The starting design is a 68-residue, four-helix minibinder against a bacterial [ribosomal protein bS18]-alanine N-acetyltransferase.

Target: MMNNHGFTGVIIRPMETDDLPKVLDIEKQSFPIPWTYDMFCDELTRNKYARYFILEKDKEIIGYLGLWHKETSFHITNIAITEKFRREGYGGKLLKFVEKIGTTYKIEKISLEVRKSNYMAQNMYKKYGYRTKRIWKNYYREEREDALVMEKKLY

Starting design: MEELREFAKKELGKGAFNDYLEEQADKAKEEGLSKKEIDEIIESIIEAAYEKAKKKGLEEFWDALFNR

The predicted pose of the binder on its target:
Amino acid sequence: MMNNHGFTGVIIRPMETDDLPKVLDIEKQSFPIPWTYDMFCDELTRNKYARYFILEKDKEIIGYLGLWHKETSFHITNIAITEKFRREGYGGKLLKFVEKIGTTYKIEKISLEVRKSNYMAQNMYKKYGYRTKRIWKNYYREEREDALVMEKKLY
Amino acid sequence: MEELREFAKKELGKGAFNDYLEEQADKAKEEGLSKKEIDEIIESIIEAAYEKAKKKGLEEFWDALFNR
Repeated sequence: MMNNHGFTGVIIRPMETDDLPKVLDIEKQSFPIPWTYDMFCDELTRNKYARYFILEKDKEIIGYLGLWHKETSFHITNIAITEKFRREGYGGKLLKFVEKIGTTYKIEKISLEVRKSNYMAQNMYKKYGYRTKRIWKNYYREEREDALVMEKKLY
Repeated sequence: MEELREFAKKELGKGAFNDYLEEQADKAKEEGLSKKEIDEIIESIIEAAYEKAKKKGLEEFWDALFNR
């Protein structure tokens, strides 16, 4: 429990369907068009590539991370921290966790998309070694906003 | 709701779609196209895929699935 530097009482564990009520609360705080219960359920039970994790602090769910594992790549699909604990390094702890399991599974790269306007998330990813590889013009259709494709090479 | 989820997996497949975009961008760059030309191709691909989803009444699913 206390083996993470500077993060007492913090664990990361697989997400289960019983976690979804709290996950959905965080999802609604975090994304303008949140996933539904059924969409999370589908990822957990029907997507063979999906790996979803819960971040707990003192036995309370404070965040989560989802990724797809395909061959030698991870693609982060979701990363969110409840508002109360944002900007305290917990997003970075989730990113370090992804890198650690990526090393174990000999992953060559970790990738994600982020809104061009989301400077805070972009700066966090850059701090953890992600770099913009491409821009997808008008990728986010409702706002017609560009996506940055950011990538971290592990090999 | 089951029908929409199965459509998203089979027809939209966000992971497969993003892989396709990367593949097309790489091919265009290898062929010597400019950054602007590559952007136009990629944008056109995204627009066409979205219009297909929209014609099937799935734009809200598209937005939730991709709009992260």

The binder's helix 1 forms salt bridges with target D38, D42 and R46. Helices 2 and 3 lie against the target stretch from R134 to R141, while helix 4 and the tail reach target I33, W35 and M39. The binder's terminal R68 sits among target E27, F31, W35 and N78.

Every structure and binding change described here is computed, not measured. Each trial edits the baseline, meaning the best design so far, and edits always refer to binder residues.

## Trial 1

Q: Binder D26 pairs with target R134, and D39 rests on target K137. Binder R68 bridges to target E27, packs against F31 and W35, and hydrogen-bonds to N78. What does D26G/D39E/R68K do?

A: Predicted affinity falls sharply, and the binder cannot be placed reliably. Glycine gives up a salt bridge and may weaken the helix, while lysine lacks arginine's flat, multi-donor head. Either could be responsible. The baseline stays.

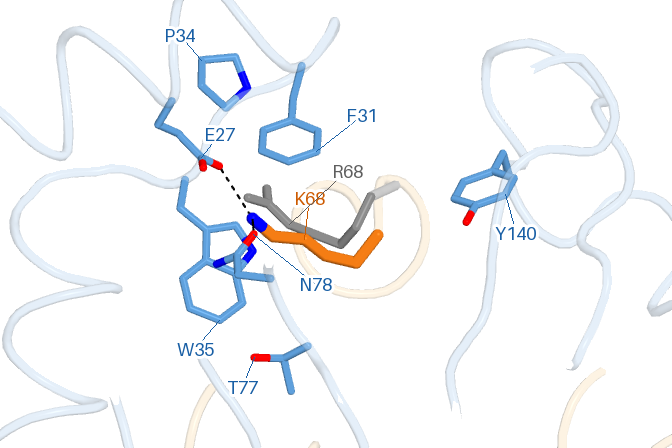
R68K near target E27, F31, W35 and N78, with the old side chain gray, the new one orange and target residues blue. In every panel, a dashed line is a polar contact in that particular model; a bond that most other predictions lack is treated as absent in the text.

## Trial 2

Q: Binder R5 and K9 form salt bridges with target D38 and D42, respectively. Binder E43 touches target K137 and hydrogen-bonds to N138. How does R5N/K9R/E43R fare?

A: Predicted affinity is far lower, with no dependable binding pose. E43R puts positive charge near target K137 and R141, which may repel it, though R5N also removes a charge partner. The edits are dropped.

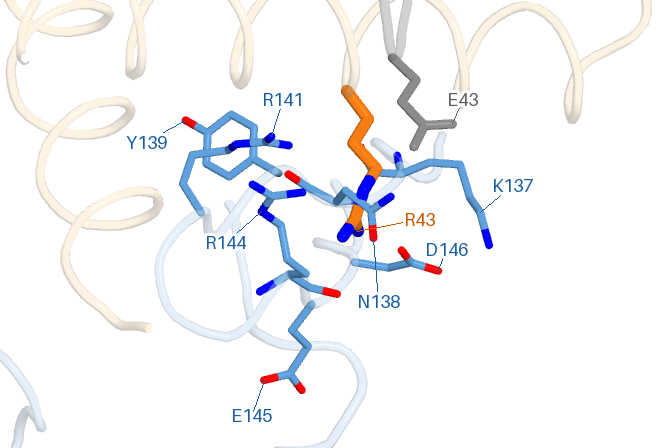
E43R overlaid on the earlier pose, near target K137, N138 and R141.

## Trial 3

Q: Binder L21 and I42 both lean on target W136, with L21 also touching Y139. Binder A64 contacts target M39 and makes a backbone hydrogen bond to W35. What follows from L21F/I42L/A64M?

A: Predicted affinity falls steeply, leaving the pose uncertain and the baseline in place. All three replacements are hydrophobic, so the trouble may be size or shape at closely fitted positions.

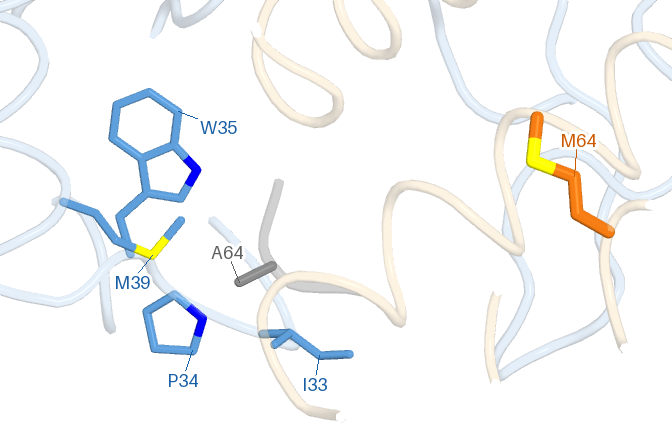
A64M overlaid on the earlier pose, near target I33, W35 and M39.

## Trial 4

Q: Binder E23 has no lasting target contact. Binder D63 touches target I33 and lies near E142, while binder N67 hydrogen-bonds to target R115. What about E23W/D63L/N67S?

A: Predicted affinity is much higher, and this becomes the baseline. L63 packs against target I33, R141 and E142. S67 touches target I33 and makes a backbone hydrogen bond to R115, and both S67 and binder R68 hydrogen-bond to the I33 backbone. W23 stays clear of the target. Trading acid–acid repulsion for nonpolar packing plausibly helps, but its share cannot be separated from that of the other edits.

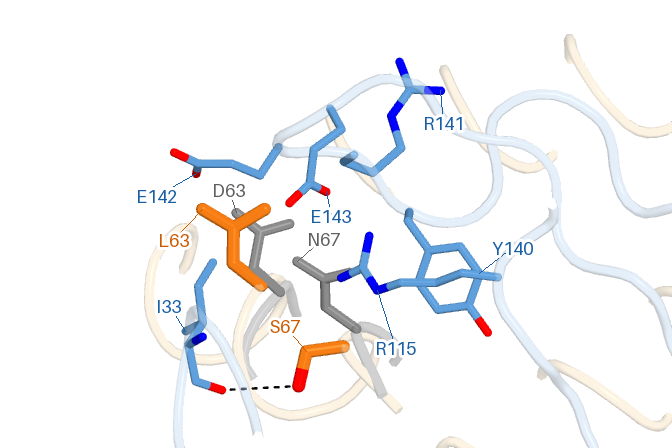
N67S and D63L beside target I33, R115, R141 and E142.

## Trial 5

Q: Binder G15 only grazes target W68 and K70, and binder E47 now only grazes target R141 and R144. Does G15A/E47D make a difference?

A: Predicted affinity is essentially unchanged, so the baseline stays. A15 meets target W68 and D47 bridges to both arginines, while binder R5 loses target D42. The gains may offset the loss, or these salt bridges may simply be worth little.

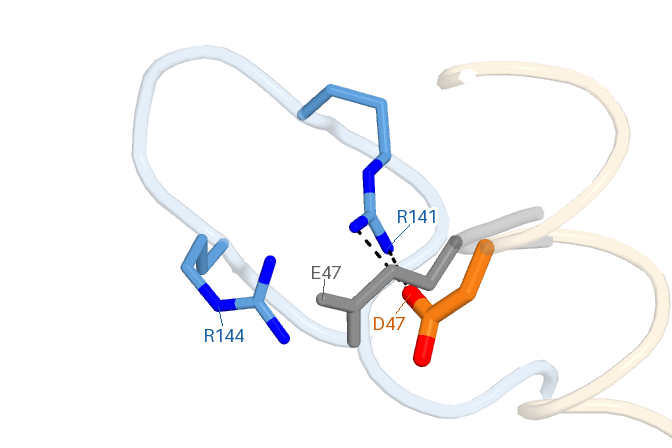
E47D beside target R141 and R144.

## Trial 6

Q: Binder R5 pairs with target D42, D39 rests on target K137, and L63 contacts target I33, R141 and E142. What is the effect of R5Y/D39Y/L63H?

A: There is a large fall in predicted affinity, and no trustworthy pose emerges. Polar histidine may fit target I33 less well than leucine, although the two bulky tyrosines could also contribute. Nothing is carried forward.

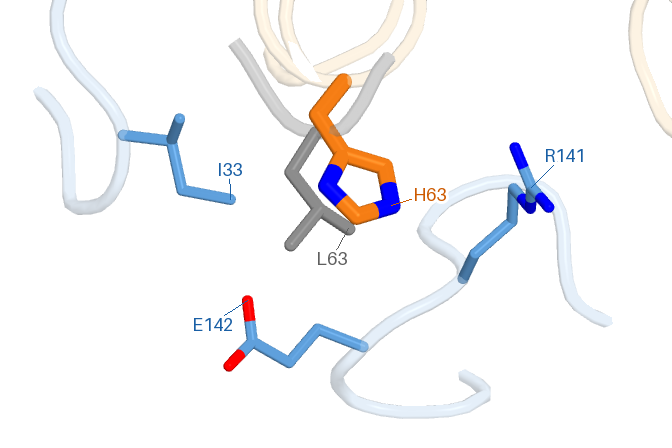
L63H beside target I33, R141 and E142.

## Trial 7

Q: Binder L21 and I42 share target W136, and L21 also reaches Y139. What happens with L21W/I42W?

A: Predicted affinity is far lower, the binder's placement is unresolved, and the baseline stands. Two indole rings probably crowd this patch. Together with trial 3, this suggests that the original pair fits in both size and shape.

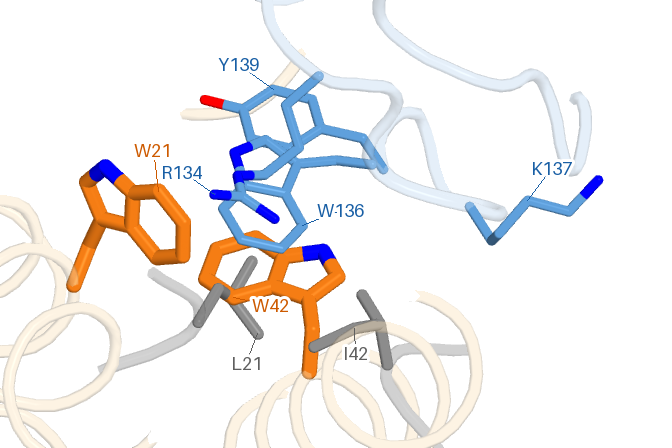
L21W and I42W around target W136 and Y139.

## Trial 8

Q: Binder I46 and F66 lie against target Y139, with I46 also touching R141. Binder R68 keeps its network with target E27, F31, I33, W35, N78 and Y140. How does I46H/F66Y/R68W compare?

A: Predicted affinity falls heavily, without a reliable pose to inspect. Tryptophan cannot replace arginine's charge or its spread of hydrogen bonds, making R68W a likely cause, though the edits around target Y139 may add to it. All three are discarded.

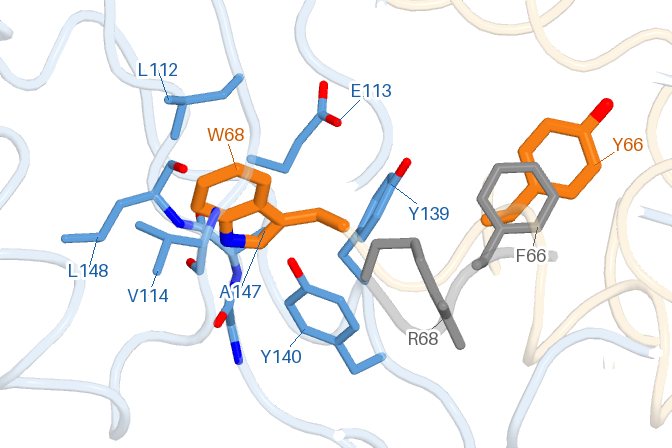
R68W and F66Y overlaid on the earlier pose, near target E113, Y139 and Y140.

## Trial 9

Q: Binder Y50 lies against target R141, and binder L63 touches target I33, R141 and E142. Where does Y50L/L63D lead?

A: To much lower predicted affinity and an uncertain pose, so the baseline remains. D63 presumably restores the repulsion with target E142. The starting design held a pose with D63, however, so losing the aromatic ring against target R141 may matter too.

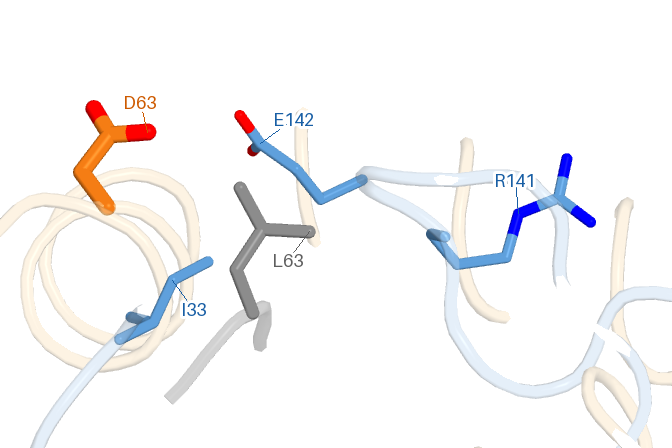
L63D overlaid on the earlier pose, near target I33, R141 and E142.

## Trial 10

Q: Binder D19 forms a salt bridge with target K70, and binder F66 sits against target Y139. What does D19Y/F66H bring?

A: Predicted affinity rises, and both edits join the baseline. Y19 lies against target W68 and K70, while H66 keeps the contact with target Y139 and adds a hydrogen bond. Binder N18 loses target E113 and Y139, which binder K14 and F17 pick up, respectively. Broader aromatic packing and a ring able to hydrogen-bond could each explain the gain.

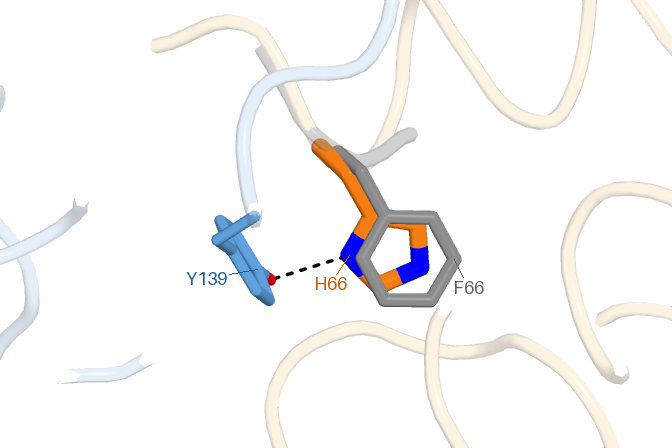
F66H beside target Y139.

## Trial 11

Q: Binder D26 pairs with target R134, E43 contacts target K137 and N138, and L63 touches target I33 and E142. What comes of D26T/E43D/L63V?

A: Predicted affinity is markedly lower, and the edits are dropped. T26 scarcely reaches target R134, D43 switches to a salt bridge with target R141, and V63 retains only target I33. The new bridge apparently cannot make up for the lost charge pair and shorter reach.

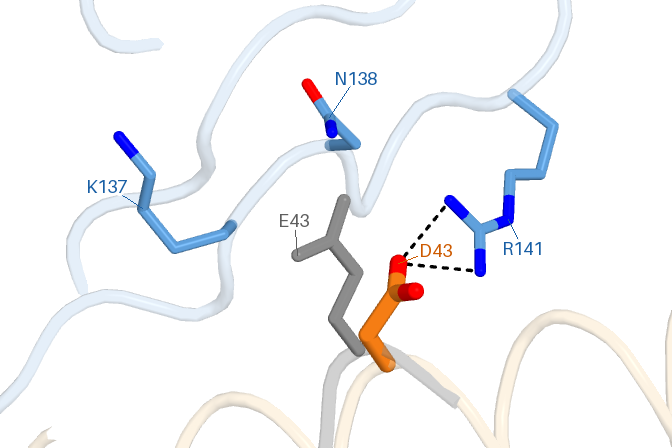
E43D near target K137, N138 and R141.

## Trial 12

Q: Binder G15 brushes target W68, H75 and T77. Binder E22 bridges to target K133 and R134 and touches W136, while binder F61 rests on target M39. How does G15H/E22T/F61I turn out?

A: Predicted affinity falls, so the baseline holds. H15 meets target W68, but T22 loses both salt bridges and I61 leaves the target. Binder K14 and N18 also change partners, hinting that histidine nudges helix 2. Any of these changes could account for the decline.

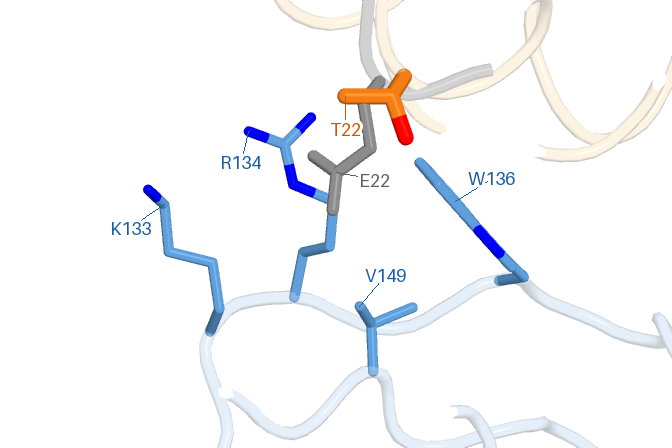
E22T near target K133, R134 and W136.

## Trial 13

Q: Binder A16 skims target W68, E22 contacts target K133, R134 and W136, and K35 has no regular target partner. What does A16I/E22T/K35Q do?

A: Predicted affinity is higher, and all three edits are kept. I16 packs against target W68, T22 only brushes target R134 and W136, and Q35 stays off the interface. Binder D39 and E43 gain packing on target K137 and N138, respectively, which may help. The E22 salt bridges look dispensable, pointing to G15H or F61I as the likelier problem in trial 12.

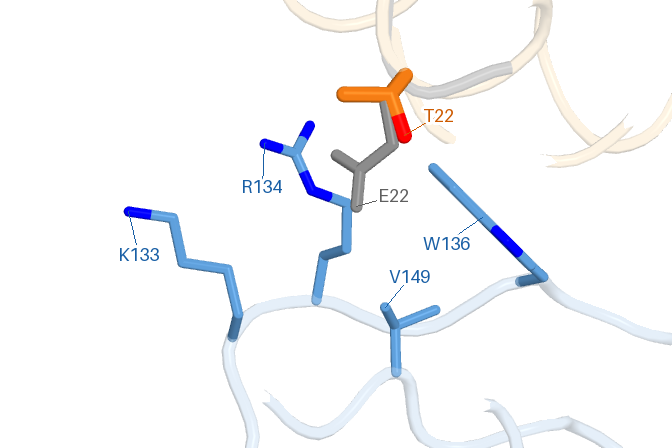
E22T with target K133, R134, W136 and V149.

## Trial 14

Q: Binder F17 rests on target Y139, Y19 on target W68 and K70, and L65 on target W35 and M39. What is the result of F17T/Y19L/L65R?

A: A steep fall in predicted affinity leaves the baseline as it is. All three new side chains make only glancing contact, and binder I16 loses target W68. Removing two aromatic rings while placing a charge beside a nonpolar patch probably loosens the fit.

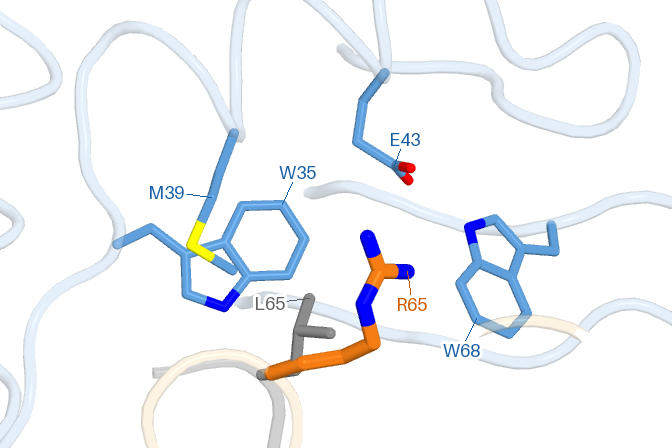
L65R near target W35, M39, E43 and W68.

## Trial 15

Q: Binder E6 pairs with target R46, and G15 lightly touches target W68, H75 and T77. Binder R68 bridges to target E27 and contacts F31, W35, N78 and Y140. How does E6F/G15F/R68Q fare?

A: Predicted affinity is far lower, and the variant is set aside. F6 loses target contact, while F15 packs against target Y49 and W68. Q68 keeps those neighbours of R68, but the salt bridge to target E27 becomes a hydrogen bond. The missing charge may be costly, as may bulk at binder position 15 or the lost E6 bridge.

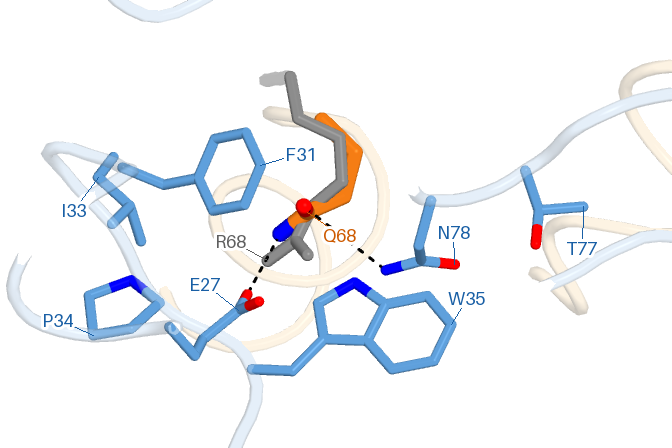
R68Q among target E27, F31, W35 and N78.

## Trial 16

Q: Binder E2 pairs with target R46, A25 sits against target W136, and Y50 lies on target R141. What follows from E2M/A25D/Y50D?

A: Predicted affinity falls a long way, with no convincing pose, and the baseline stays. A25D would press a carboxylate against the ring of target W136, probably a poor match. As in trial 9, replacing Y50 may also hurt.

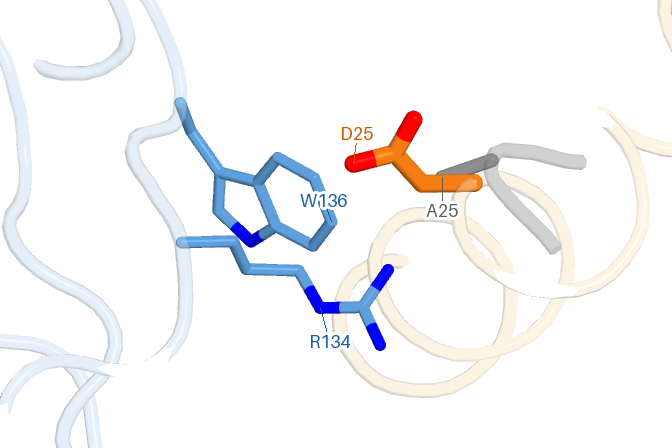
A25D overlaid on the earlier pose, near target R134 and W136.

## Trial 17

Q: Binder R5 bridges to target D38 and D42, I16 contacts target W68, and L65 contacts target W35 and M39. What about R5H/I16A/L65V?

A: Predicted affinity rises, giving a new baseline. H5 has no persistent target contact, and A16 and V65 only skim their former partners. The contacts do not explain this gain, but they suggest that neither the R5 bridges nor the I16 packing is essential.

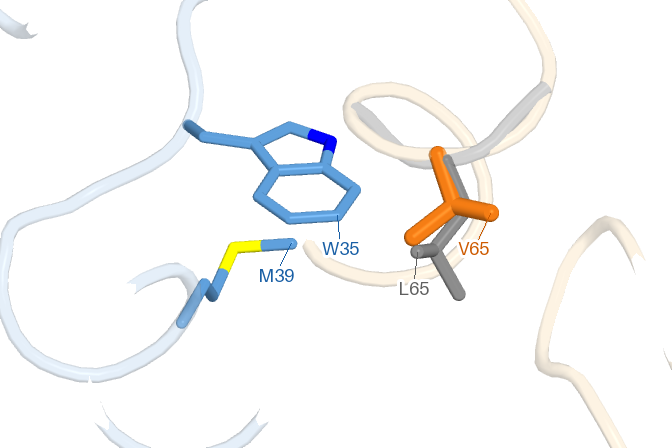
L65V near target W35 and M39.

## Trial 18

Q: Binder H5 stays clear of the target, while binder L63 packs against target I33 and E142. What does H5R/L63I do?

A: Predicted affinity is lower, so neither edit is kept. R5 merely brushes target R46, without regaining its bridges. I63 touches the same partners as leucine, but binder A64 shifts from target M39 to I33. Isoleucine's branching may alter how helix 4 sits, or arginine may be the poorer choice at binder position 5.

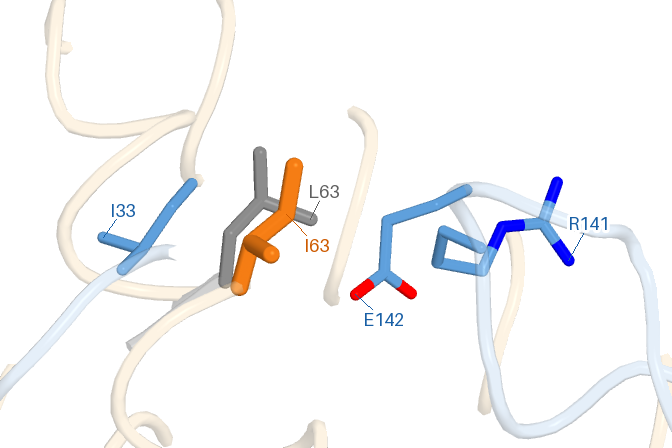
L63I beside target I33, R141 and E142.

## Trial 19

Q: Binder T22 grazes target R134 and W136, and binder E47 grazes target R141. What is the effect of T22V/E47K?

A: Predicted affinity holds about level, and the baseline is retained. V22 and K47 pack more firmly against those same partners, to no evident benefit. With trial 5, this suggests that binder position 47 tolerates either charge.

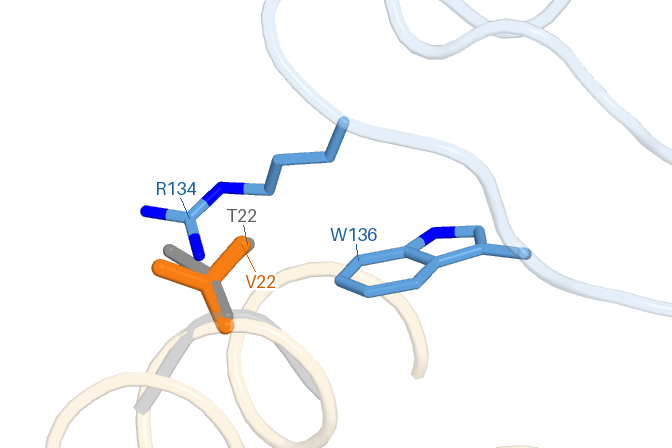
T22V beside target R134 and W136.

## What this target wants

The best design comes from trial 17, and its predicted affinity is much higher than at the start. It carries R5H/D19Y/E22T/E23W/K35Q/D63L/L65V/F66H/N67S, with binder position 16 back to alanine.

Final design: MEELHEFAKKELGKGAFNYYLTWQADKAKEEGLSQKEIDEIIESIIEAAYEKAKKKGLEEFWLAVHSR

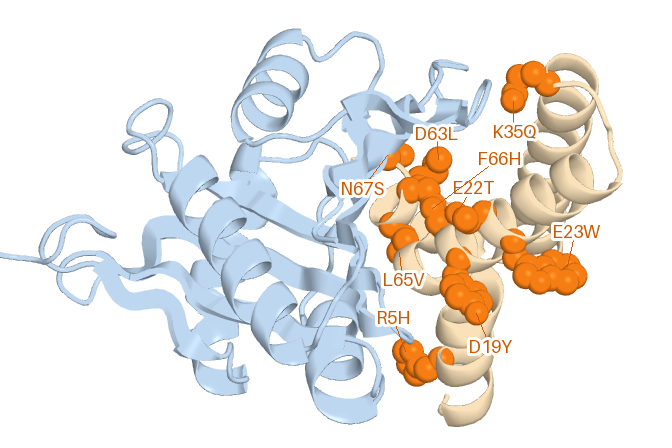
The final complex, with the target pale blue, the binder pale orange and side chains that differ from the start shown as orange spheres.

Because the edits came in groups, preferences at single positions remain inferences. At the binder's C-terminal end, the predictions favor arginine at 68, pairing with target E27 while contacting F31, W35 and N78. They favor leucine at 63 against target I33 and E142, a small alanine at 64 by target W35 and M39, and histidine at 66 to pack and hydrogen-bond with target Y139. A small polar S67 and an aromatic F61, the latter on target M39, complete this region.

Around target W136, the favored surface is compact and nonpolar, formed by binder L21, A25 and I42. Binder F17 and I46 cover target Y139, while tyrosines at 19 and 50 lie against the target's W68–K70 patch and R141, respectively. Nearby, binder D26 supplies an acid for target R134, and binder E43 a hydrogen-bond partner for target N138.

The predictions argue against bulk at binder positions 15, 21, 42 and 64, charge at 25, 63 or 65, and any of the replacements tried for R68. Salt bridges from binder positions 5, 22 and 47 appear optional, and extra contacts alone do not reliably raise predicted affinity.